Nanobody design against Anopheles follicle cell protein 3C-1

The target, follicle cell protein 3C-1 from Anopheles (possibly a single domain of it): MADLQRNSITNVPCTCAIFLTGQFNRFNRTEQPKGNPGIQLELMQHFPCTTSGNKQCSNKCLDAIVKHLPNSQNVICATIDRDCFRERAYLFYQNCTPRWVNSNISAGKEFCCQNDEPMRCNLMAELIRQSLRETTATNTTDTSSEQDISVER

The starting nanobody (VHH): QVQLQESGGGLVQAGGSLRLSCAVSGSGYSILTVDWYRQAPGKQRELVASLSSNGTTKYADSVKGRFTITRDNAKNTVYLQMNSLKPEDTAVYYCHALLGNRAVRNILALYWGQGTQVTVSS

Computed backbone of the complex, before any changes:
């Protein structure tokens, strides 16, 4: 009881973040996301610590992200410090407490990152398929015969 | 401490010109985008001009051809040049800037300036 009231007294300003689907559990809304947010945007504004204030913060975050950060793939890929394949960006916010709340709003675009850089997802899918073919060919052609490889065309 | 400050407002006769500045004071942050807003007494705040991160500019119809937004990266400053001013341009002008932390690329902040008064006499 005291700890919950103390958390509600903390007046964290409205702060926005983008997390990719690999960083959180969509089915457990109380679980905090893992790792660095792809983007963190501080609005330097306070809203009431109420359901209405939370909605205001979430709406301001969406407006700010859409208006000011439409092309953030480079920063996101550089920040998450891992490869990702066909992940979606979700909007999270903090209002009053230092805990991320999933707004359940997604940008709709799929993100693909390799070596800290954005990549078109179809190209990444093709590179993954080529890597699997090369691994398979190496395992199946370990007889030192190139003729078997050339027949497989 | 980081602050966003407008300057360059004042009193001018109709037909005159002013140049507003939107500058970041302090180190560690750079301006990425700027929106210029204005608010006349009794009216809602309205978007006047916009500079996107890729350099694209946009203007409200009421100011197209008269206002021009420019950027000086060396001074970390964005300007609003206002020509052919009309009494209807009388307002407090605010810059609303997206700032990027130079040390941590994914940390951004969205700041309002304090506002600068522009008064255009007939």
């Amino acid at each position: 009881m005291a700890d919950l009231q103390r958390n509600s007294i903390t007046n964290v300003p409205c702060t926005c973040a983008i997390f990719l689907t690999g960083q959180f559990n969509r089915f457990n809304r109380t679980e905090q996301p893992k790792g660095n947010p792809g983007i963190q945007l501080e609005l330097m504004q306070h809203f009431p610590c109420t359901t209405s204030g939370n909605k205001q913060c979430s709406n301001k975050c969406l407006d700010a992200i859409v208006k000011h950060l439409p092309n953030s793939q480079n920063v996101i890929c550089a920040t998450i410090d891992r490869d990702c394949f066909r992940e979606r960006a979700y909007l999270f916010y903090q209002n009053c407490t230092p805990r991320w709340v999933n707004s359940n709003i997604s940008a709709g675009k799929e993100f693909c990152c390799q070596n800290d850089e954005p990549m078109r997802c179809n190209l990444m899918a093709e590179l993954i398929r080529q890597s699997l073919r090369e691994t398979t060919a190496t395992n199946t052609t370990d007889t030192s015969s190139e003729q078997d490889i050339s027949v497989e065309r | 401490q980081v602050q966003l400050q407008e300057s360059g407002g004042g009193l001018v006769q109709a037909g005159g010109s002013l140049r507003l500045s939107c500058a970041v004071s302090g180190s560690g942050y750079s301006i990425l985008t700027v929106d210029w807003y204005r608010q006349a007494p009794g009216k809602q705040r309205e978007l006047v001009a916009s500079l996107s991160s890729n350099g694209t500019t946009k203007y409200a119809d009421s100011v197209k051809g008269r206002f021009t937004i420019t950027r000086d990266n060396a001074k970390n400053t964005v300007y609003l040049q206002m020509n052919s001013l009309k009494p209807e341009d009388t307002a407090v002008y605010y810059c609303h800037a997206l700032l990027g932390n130079r040390a941590v690329r994914n940390i951004l902040a969205l700041y309002w300036g304090q506002g600068t008064q522009v008064t255009v006499s007939s």

The site on the target consists of a strand from G38 to E42, loop residues P37, L43, M44, Q45 and L69, and helical residues A64, K67, H68, N74, V75, A78 and T79. The nanobody's CDR3 lies along the strand, with N106, L108 and L110 making backbone hydrogen bonds to the target's Q40 and E42, much as in a beta sheet. Outside CDR3, the binder's framework residue Y37 hydrogen bonds to target K67. Residues are numbered sequentially along each chain, not by an antibody scheme. All structures and outcomes here come from a prediction model rather than measurement, so real binding may differ.

The first design makes the replacement R105F in CDR3, where the arginine only grazes the target's N74, V75 and A78. It ranks far lower than the starting nanobody, which is kept. The model cannot place the variant on the target with confidence. Such light contact does not explain so large a loss, though the arginine's charge or its influence on the loop's shape may matter.

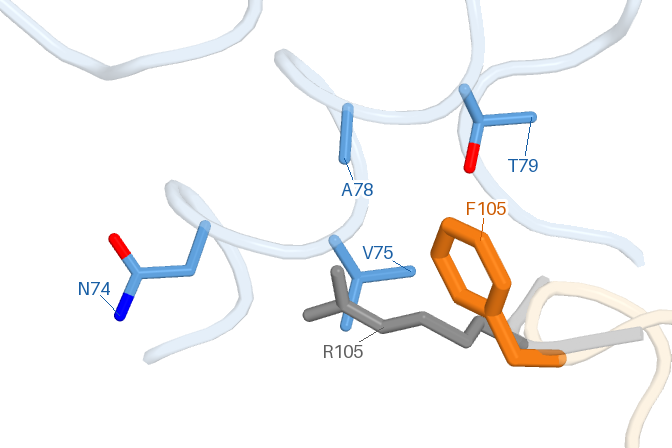
R105F near target N74, V75, A78 and T79, with the old side chain in gray, the new one in orange and target residues in blue. Each close-up shows one of several predicted models, with close polar atoms joined by dashes; only those that persist from model to model count as bonds in the text.

Next comes I107R, at a binder isoleucine that rests against target Q40. This design outperforms the start in silico and becomes the best design so far. The arginine rests against Q40 too, so the contacts do not account for the gain. A long, charged side chain may suit the polar surroundings of Q40 and the acidic E42, but no salt bridge is seen.

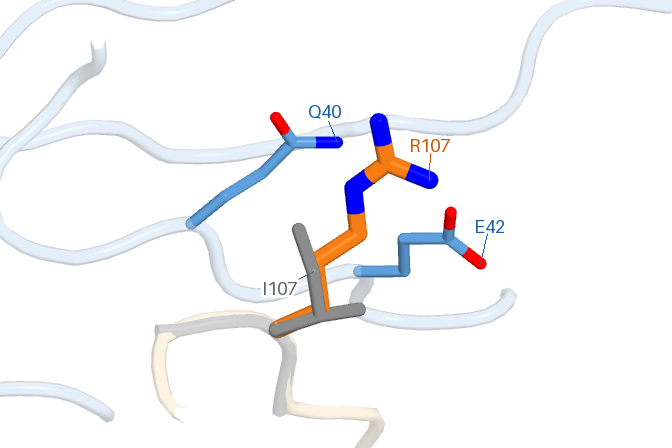
I107R with target Q40 and E42.

N106D is then tried on the nanobody carrying R107. The binder's N106 hydrogen bonds to the backbone of target P37, pairs its own backbone with Q40 and lies against T79. The variant is expected to be a much weaker binder and is set aside. No reliable complex is predicted. Aspartate has nearly the shape of asparagine, but its side chain cannot donate a hydrogen bond, so it probably puts a negative charge where the target's backbone needs a donor.

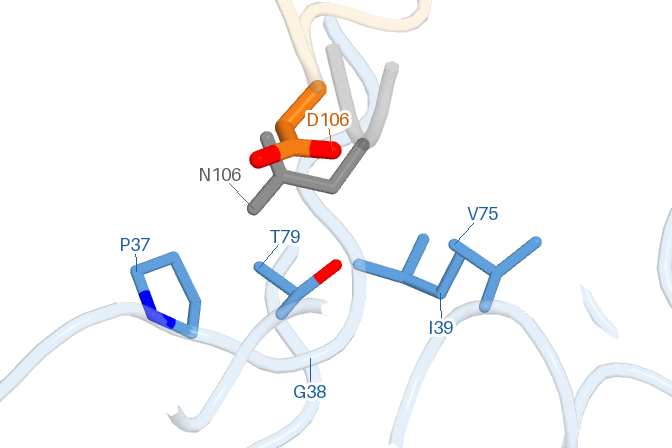
N106D laid onto the earlier design's pose, with target P37, G38, I39, V75 and T79.

The following design combines T33H in CDR1 with L108I in CDR3. T33 hydrogen bonds to target H68, while L108 sits against target L41 and L69 and pairs its backbone with Q40 and E42. By the score, the combination is far inferior, and neither replacement is kept. H33 touches H68 without a hydrogen bond. I108 preserves the backbone pairing and contacts I39 and L41 but no longer L69, and the binder's Y37 regains its bond to K67. Isoleucine, which branches close to the backbone, may fit this patch less well, although the histidine could equally be responsible.

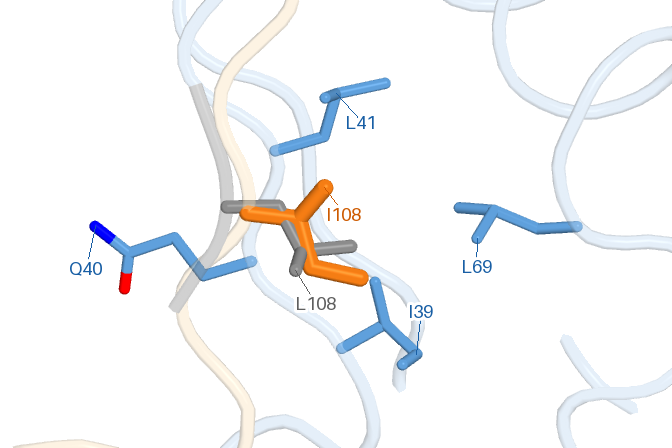
L108I with target I39, Q40, L41 and L69.

L108W changes only that leucine, the binder's contact with target L41 and L69. It underperforms the best design so far in silico, and leucine stays. Tryptophan keeps the backbone pairing and reaches I39, L69 and V75, but loses L41. Its double ring is probably too large to settle where the leucine sits, so touching more of the surface brings no benefit.

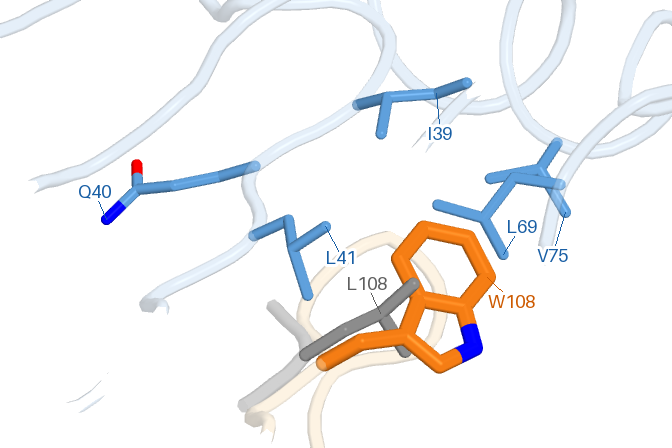
L108W with target I39, Q40, L41, L69 and V75.

Another design pairs T33E with L110A. Both old residues meet target H68, T33 through a hydrogen bond and L110 through packing; L110 also touches L43 and bonds to E42 backbone to backbone. This design ranks much lower and is dropped. Its position on the target is uncertain. Alanine likely leaves a gap between L43 and H68, and glutamate adds length and charge near the binder's own acidic D35, but the two effects cannot be separated.

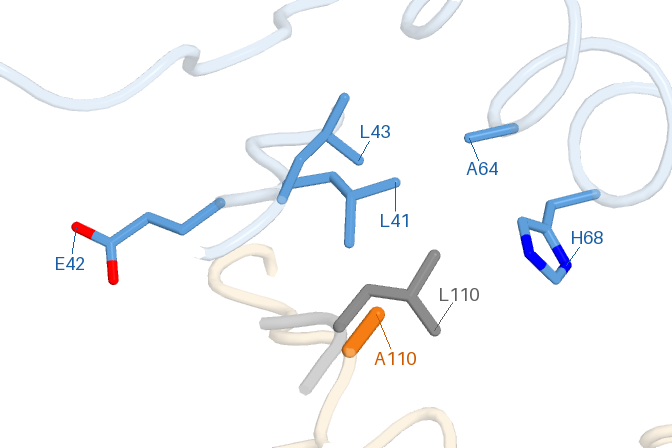
L110A with target L41, E42, L43, A64 and H68.

D35W replaces the CDR1 aspartate that forms a salt bridge with target K67. The result is expected to be a far weaker binder, so D35 remains. The tryptophan leans on H68, the salt bridge is gone, and the binder's T33 loses its hydrogen bond to H68. The likely cost is that K67 loses its opposite charge while a bulky ring disturbs the neighboring contact.

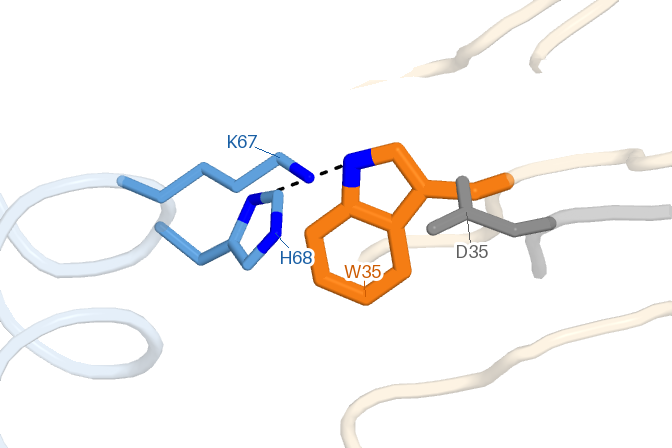
D35W with target K67 and H68.

N106S and L108P are made together. Both old residues pair with the target strand, with N106 also contacting P37 and T79, and L108 contacting L41 and L69. The design underperforms by a wide margin in silico and is not carried forward. The model finds no convincing arrangement for the complex. Proline lacks the backbone NH used in strand pairing, and serine may be too short to reach the backbone of P37. Either could be enough.

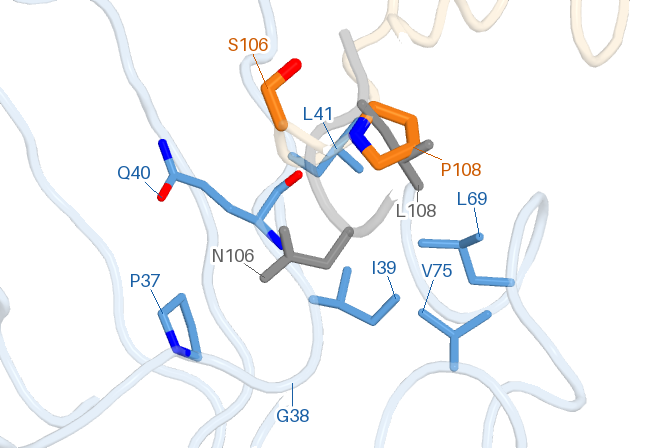
L108P and N106S laid onto the earlier design's pose, with target P37, G38, I39, Q40, L41, L69 and V75.

L98T alters a leucine near the start of CDR3 that lightly brushes target L41, H68 and L69. It is inferior by the score, and the best design so far is unchanged. Threonine touches H68 and forms a hydrogen bond with it, but the binder's T33 loses its own bond to H68, L108 loses contact with L69, and L110 loses contact with H68. A small polar residue here seems to loosen the surrounding hydrophobic cluster, which the new bond does not make up for.

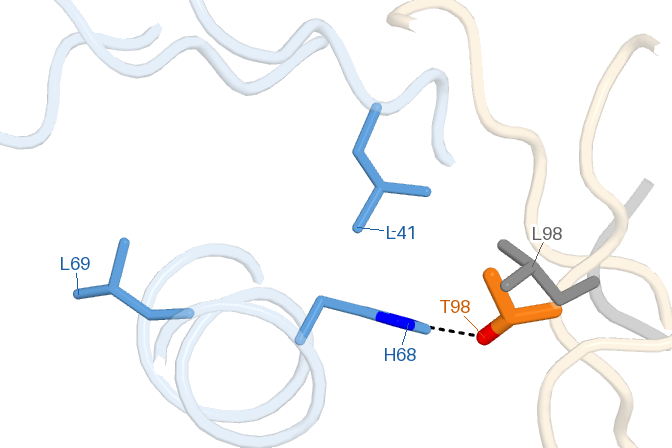
L98T with target L41, H68 and L69.

The next design joins T33I with L108I, again changing the binder's hydrogen bond partner for H68 and the leucine lying on L41 and L69. It ranks far below the best design so far and is discarded. No dependable binding geometry emerges. Both designs containing I108 have fared badly, but each also enlarges residue 33, so the loss cannot be assigned to either position.

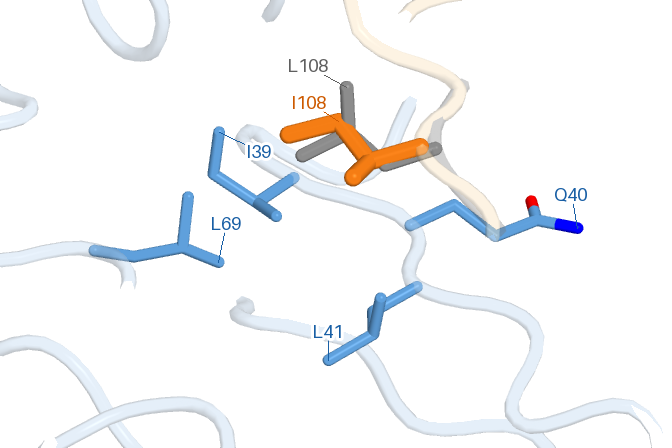
L108I with target I39, Q40, L41 and L69.

R105N puts a short, neutral, polar side chain in place of the arginine that skims target N74, V75 and A78. The design is much inferior by the score, and arginine is retained. Asparagine makes only faint contact, with V75 and T79. Since an aromatic and a polar replacement both cost a great deal, the arginine's charge or length appears to contribute something that the contacts do not reveal.

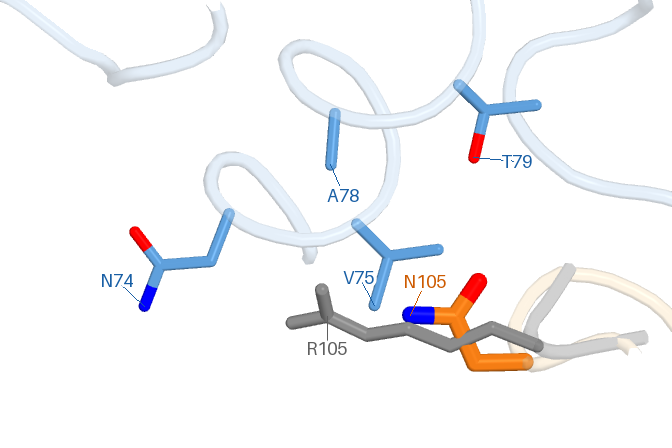
R105N with target N74, V75, A78 and T79.

L110P and Y111D change the end of CDR3. L110 pairs with the backbone of target E42 and sits against L43 and H68, while Y111 lies on M44. A much weaker binder is expected, and neither change is adopted. The prediction does not settle on a complex. Proline probably interrupts the strand pairing, and aspartate offers a charge to a nonpolar methionine, though their separate effects are unknown.

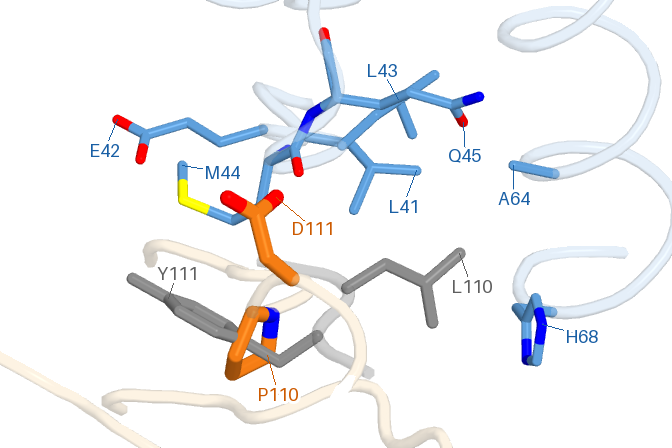
L110P and Y111D laid onto the earlier design's pose, with target L41, E42, L43, M44, Q45, A64 and H68.

N106Y returns to the asparagine that bonds to the backbones of target P37 and Q40 and touches T79. It ranks lower, so asparagine stays. Tyrosine holds the backbone pairing with Q40 and spreads over N36, P37, Q40 and T79, and the binder's Y37 bonds to K67. The hydrogen bond to P37 is missing, however, which suggests that this specific bond is worth more than the added packing.

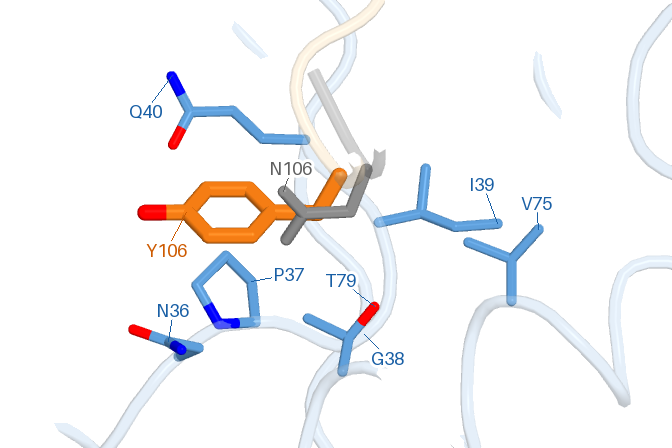
N106Y with target N36, P37, G38, I39, Q40, V75 and T79.

L98M is then combined with N106W, changing the leucine at the edge of target L41, H68 and L69 and the asparagine bonded to P37. In silico the pair underperforms heavily and is left behind. M98 presses more fully on all of L41, H68 and L69, and the binder's R105 gains a hydrogen bond to the backbone of A78. W106 touches N36, P37 and Q40 and keeps its backbone pairing, but loses both the P37 bond and T79. The other results at 106 make tryptophan the likelier cause, although methionine is not tested alone.

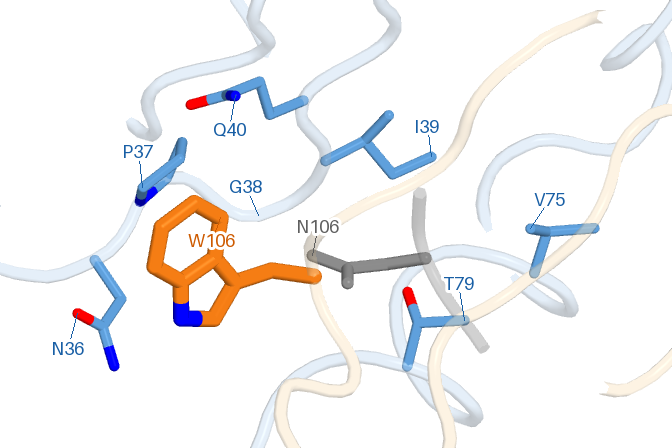
N106W with target N36, P37, G38, I39, Q40, V75 and T79.

T33S and L108F come next, replacing the threonine bonded to target H68 and the leucine on L41 and L69. This design is superior by the score and becomes the best design so far, carrying both changes along with R107. F108 covers I39, L41 and L69 together and maintains the backbone pairing, while S33 makes only marginal contact with H68. A single flat ring plausibly fills the patch better than leucine, without the bulk of tryptophan, but neither replacement is isolated. The hydrogen bond from residue 33 is evidently dispensable in this combination.

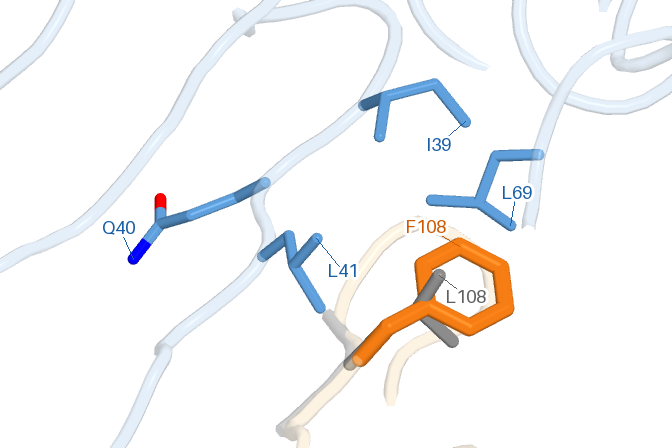
L108F with target I39, Q40, L41 and L69.

On this new background, L98F is made with A109I. L98 now rests on target H68, and A109 scarcely reaches L41 and E42. The design is expected to be a stronger binder and takes over as the best design so far, with both replacements kept. F98 packs against L41, H68 and L69, and I109 reaches M44, which the binder's Y111 also contacts. Both add nonpolar surface where contact was thin, and either or both may supply the gain.

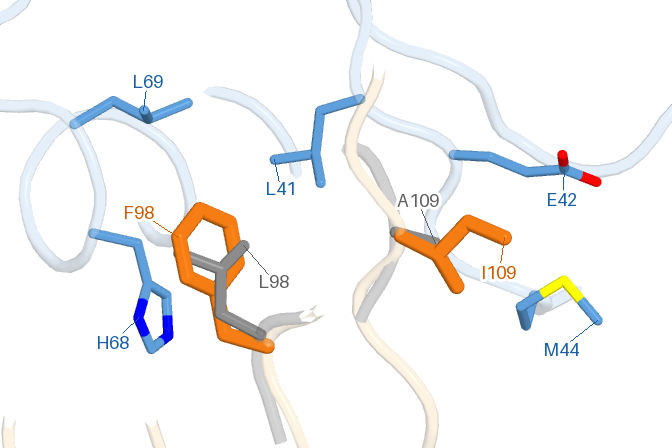
L98F and A109I with target L41, E42, M44, H68 and L69.

T56S changes a CDR2 threonine that has no consistent contact with the target. The design ranks about level with the best design so far, which keeps its threonine. Serine is likewise out of steady contact, as fits a conservative change away from the interface.

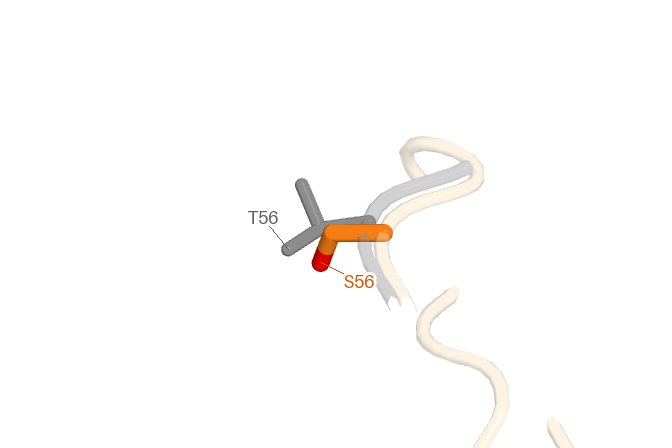
T56S, with no target residue close enough to be drawn.

F98W and N106F are tried together. F98 lies against target L41, H68 and L69, and N106 bonds to P37 and Q40 beside T79. The variant is far inferior by the score and is not kept. It cannot be docked with any confidence. Phenylalanine cannot make the side-chain bond to P37, and tryptophan may overfill the space beside F108, so both could contribute.

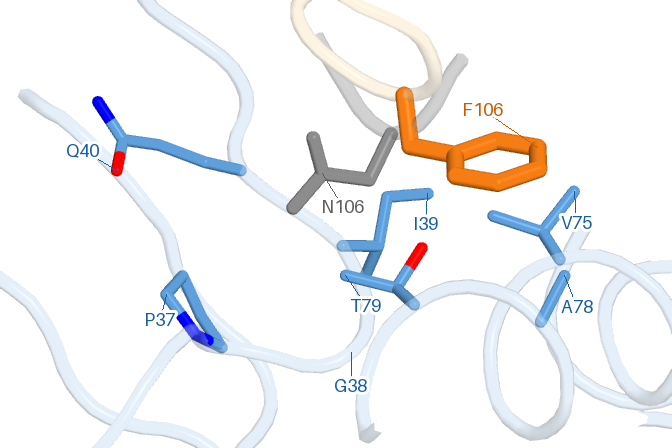
N106F with target P37, G38, I39, Q40, V75, A78 and T79.

The best design overall carries T33S, L98F, I107R, L108F and A109I. It ranks far higher than the starting nanobody, and its interface is predicted with confidence.

Its sequence: QVQLQESGGGLVQAGGSLRLSCAVSGSGYSILSVDWYRQAPGKQRELVASLSSNGTTKYADSVKGRFTITRDNAKNTVYLQMNSLKPEDTAVYYCHAFLGNRAVRNRFILYWGQGTQVTVSS

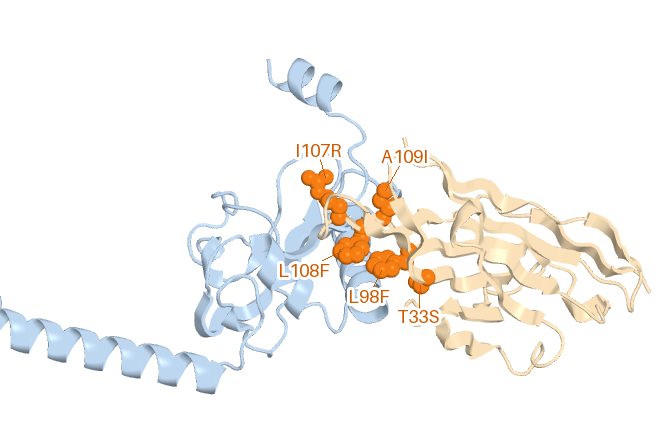
The final complex, with the target in pale blue, the binder in pale orange and the side chains that differ from the start as orange spheres.

For this target, the predictions favor a CDR3 that pairs with the backbone of Q40 and E42 through binder positions 106, 108 and 110. They favor hydrophobic side chains alongside that pairing: phenylalanines at 98 and 108 over the target's I39, L41, H68 and L69, leucine at 110 against L43 and H68, and isoleucine at 109 and tyrosine at 111 on M44. The preferred polar residues on the binder are asparagine at 106 for the backbone of P37, aspartate at 35 for K67, and arginines at 105 and 107, whose benefit the contacts leave unexplained.

The predictions argue against aspartate or an aromatic ring at 106, tryptophan at 35 or 108, threonine at 98, and giving up R105. Proline in the paired stretch, a shortened side chain at 110 and residues larger than threonine at 33 also look best avoided, though that evidence comes only from paired replacements.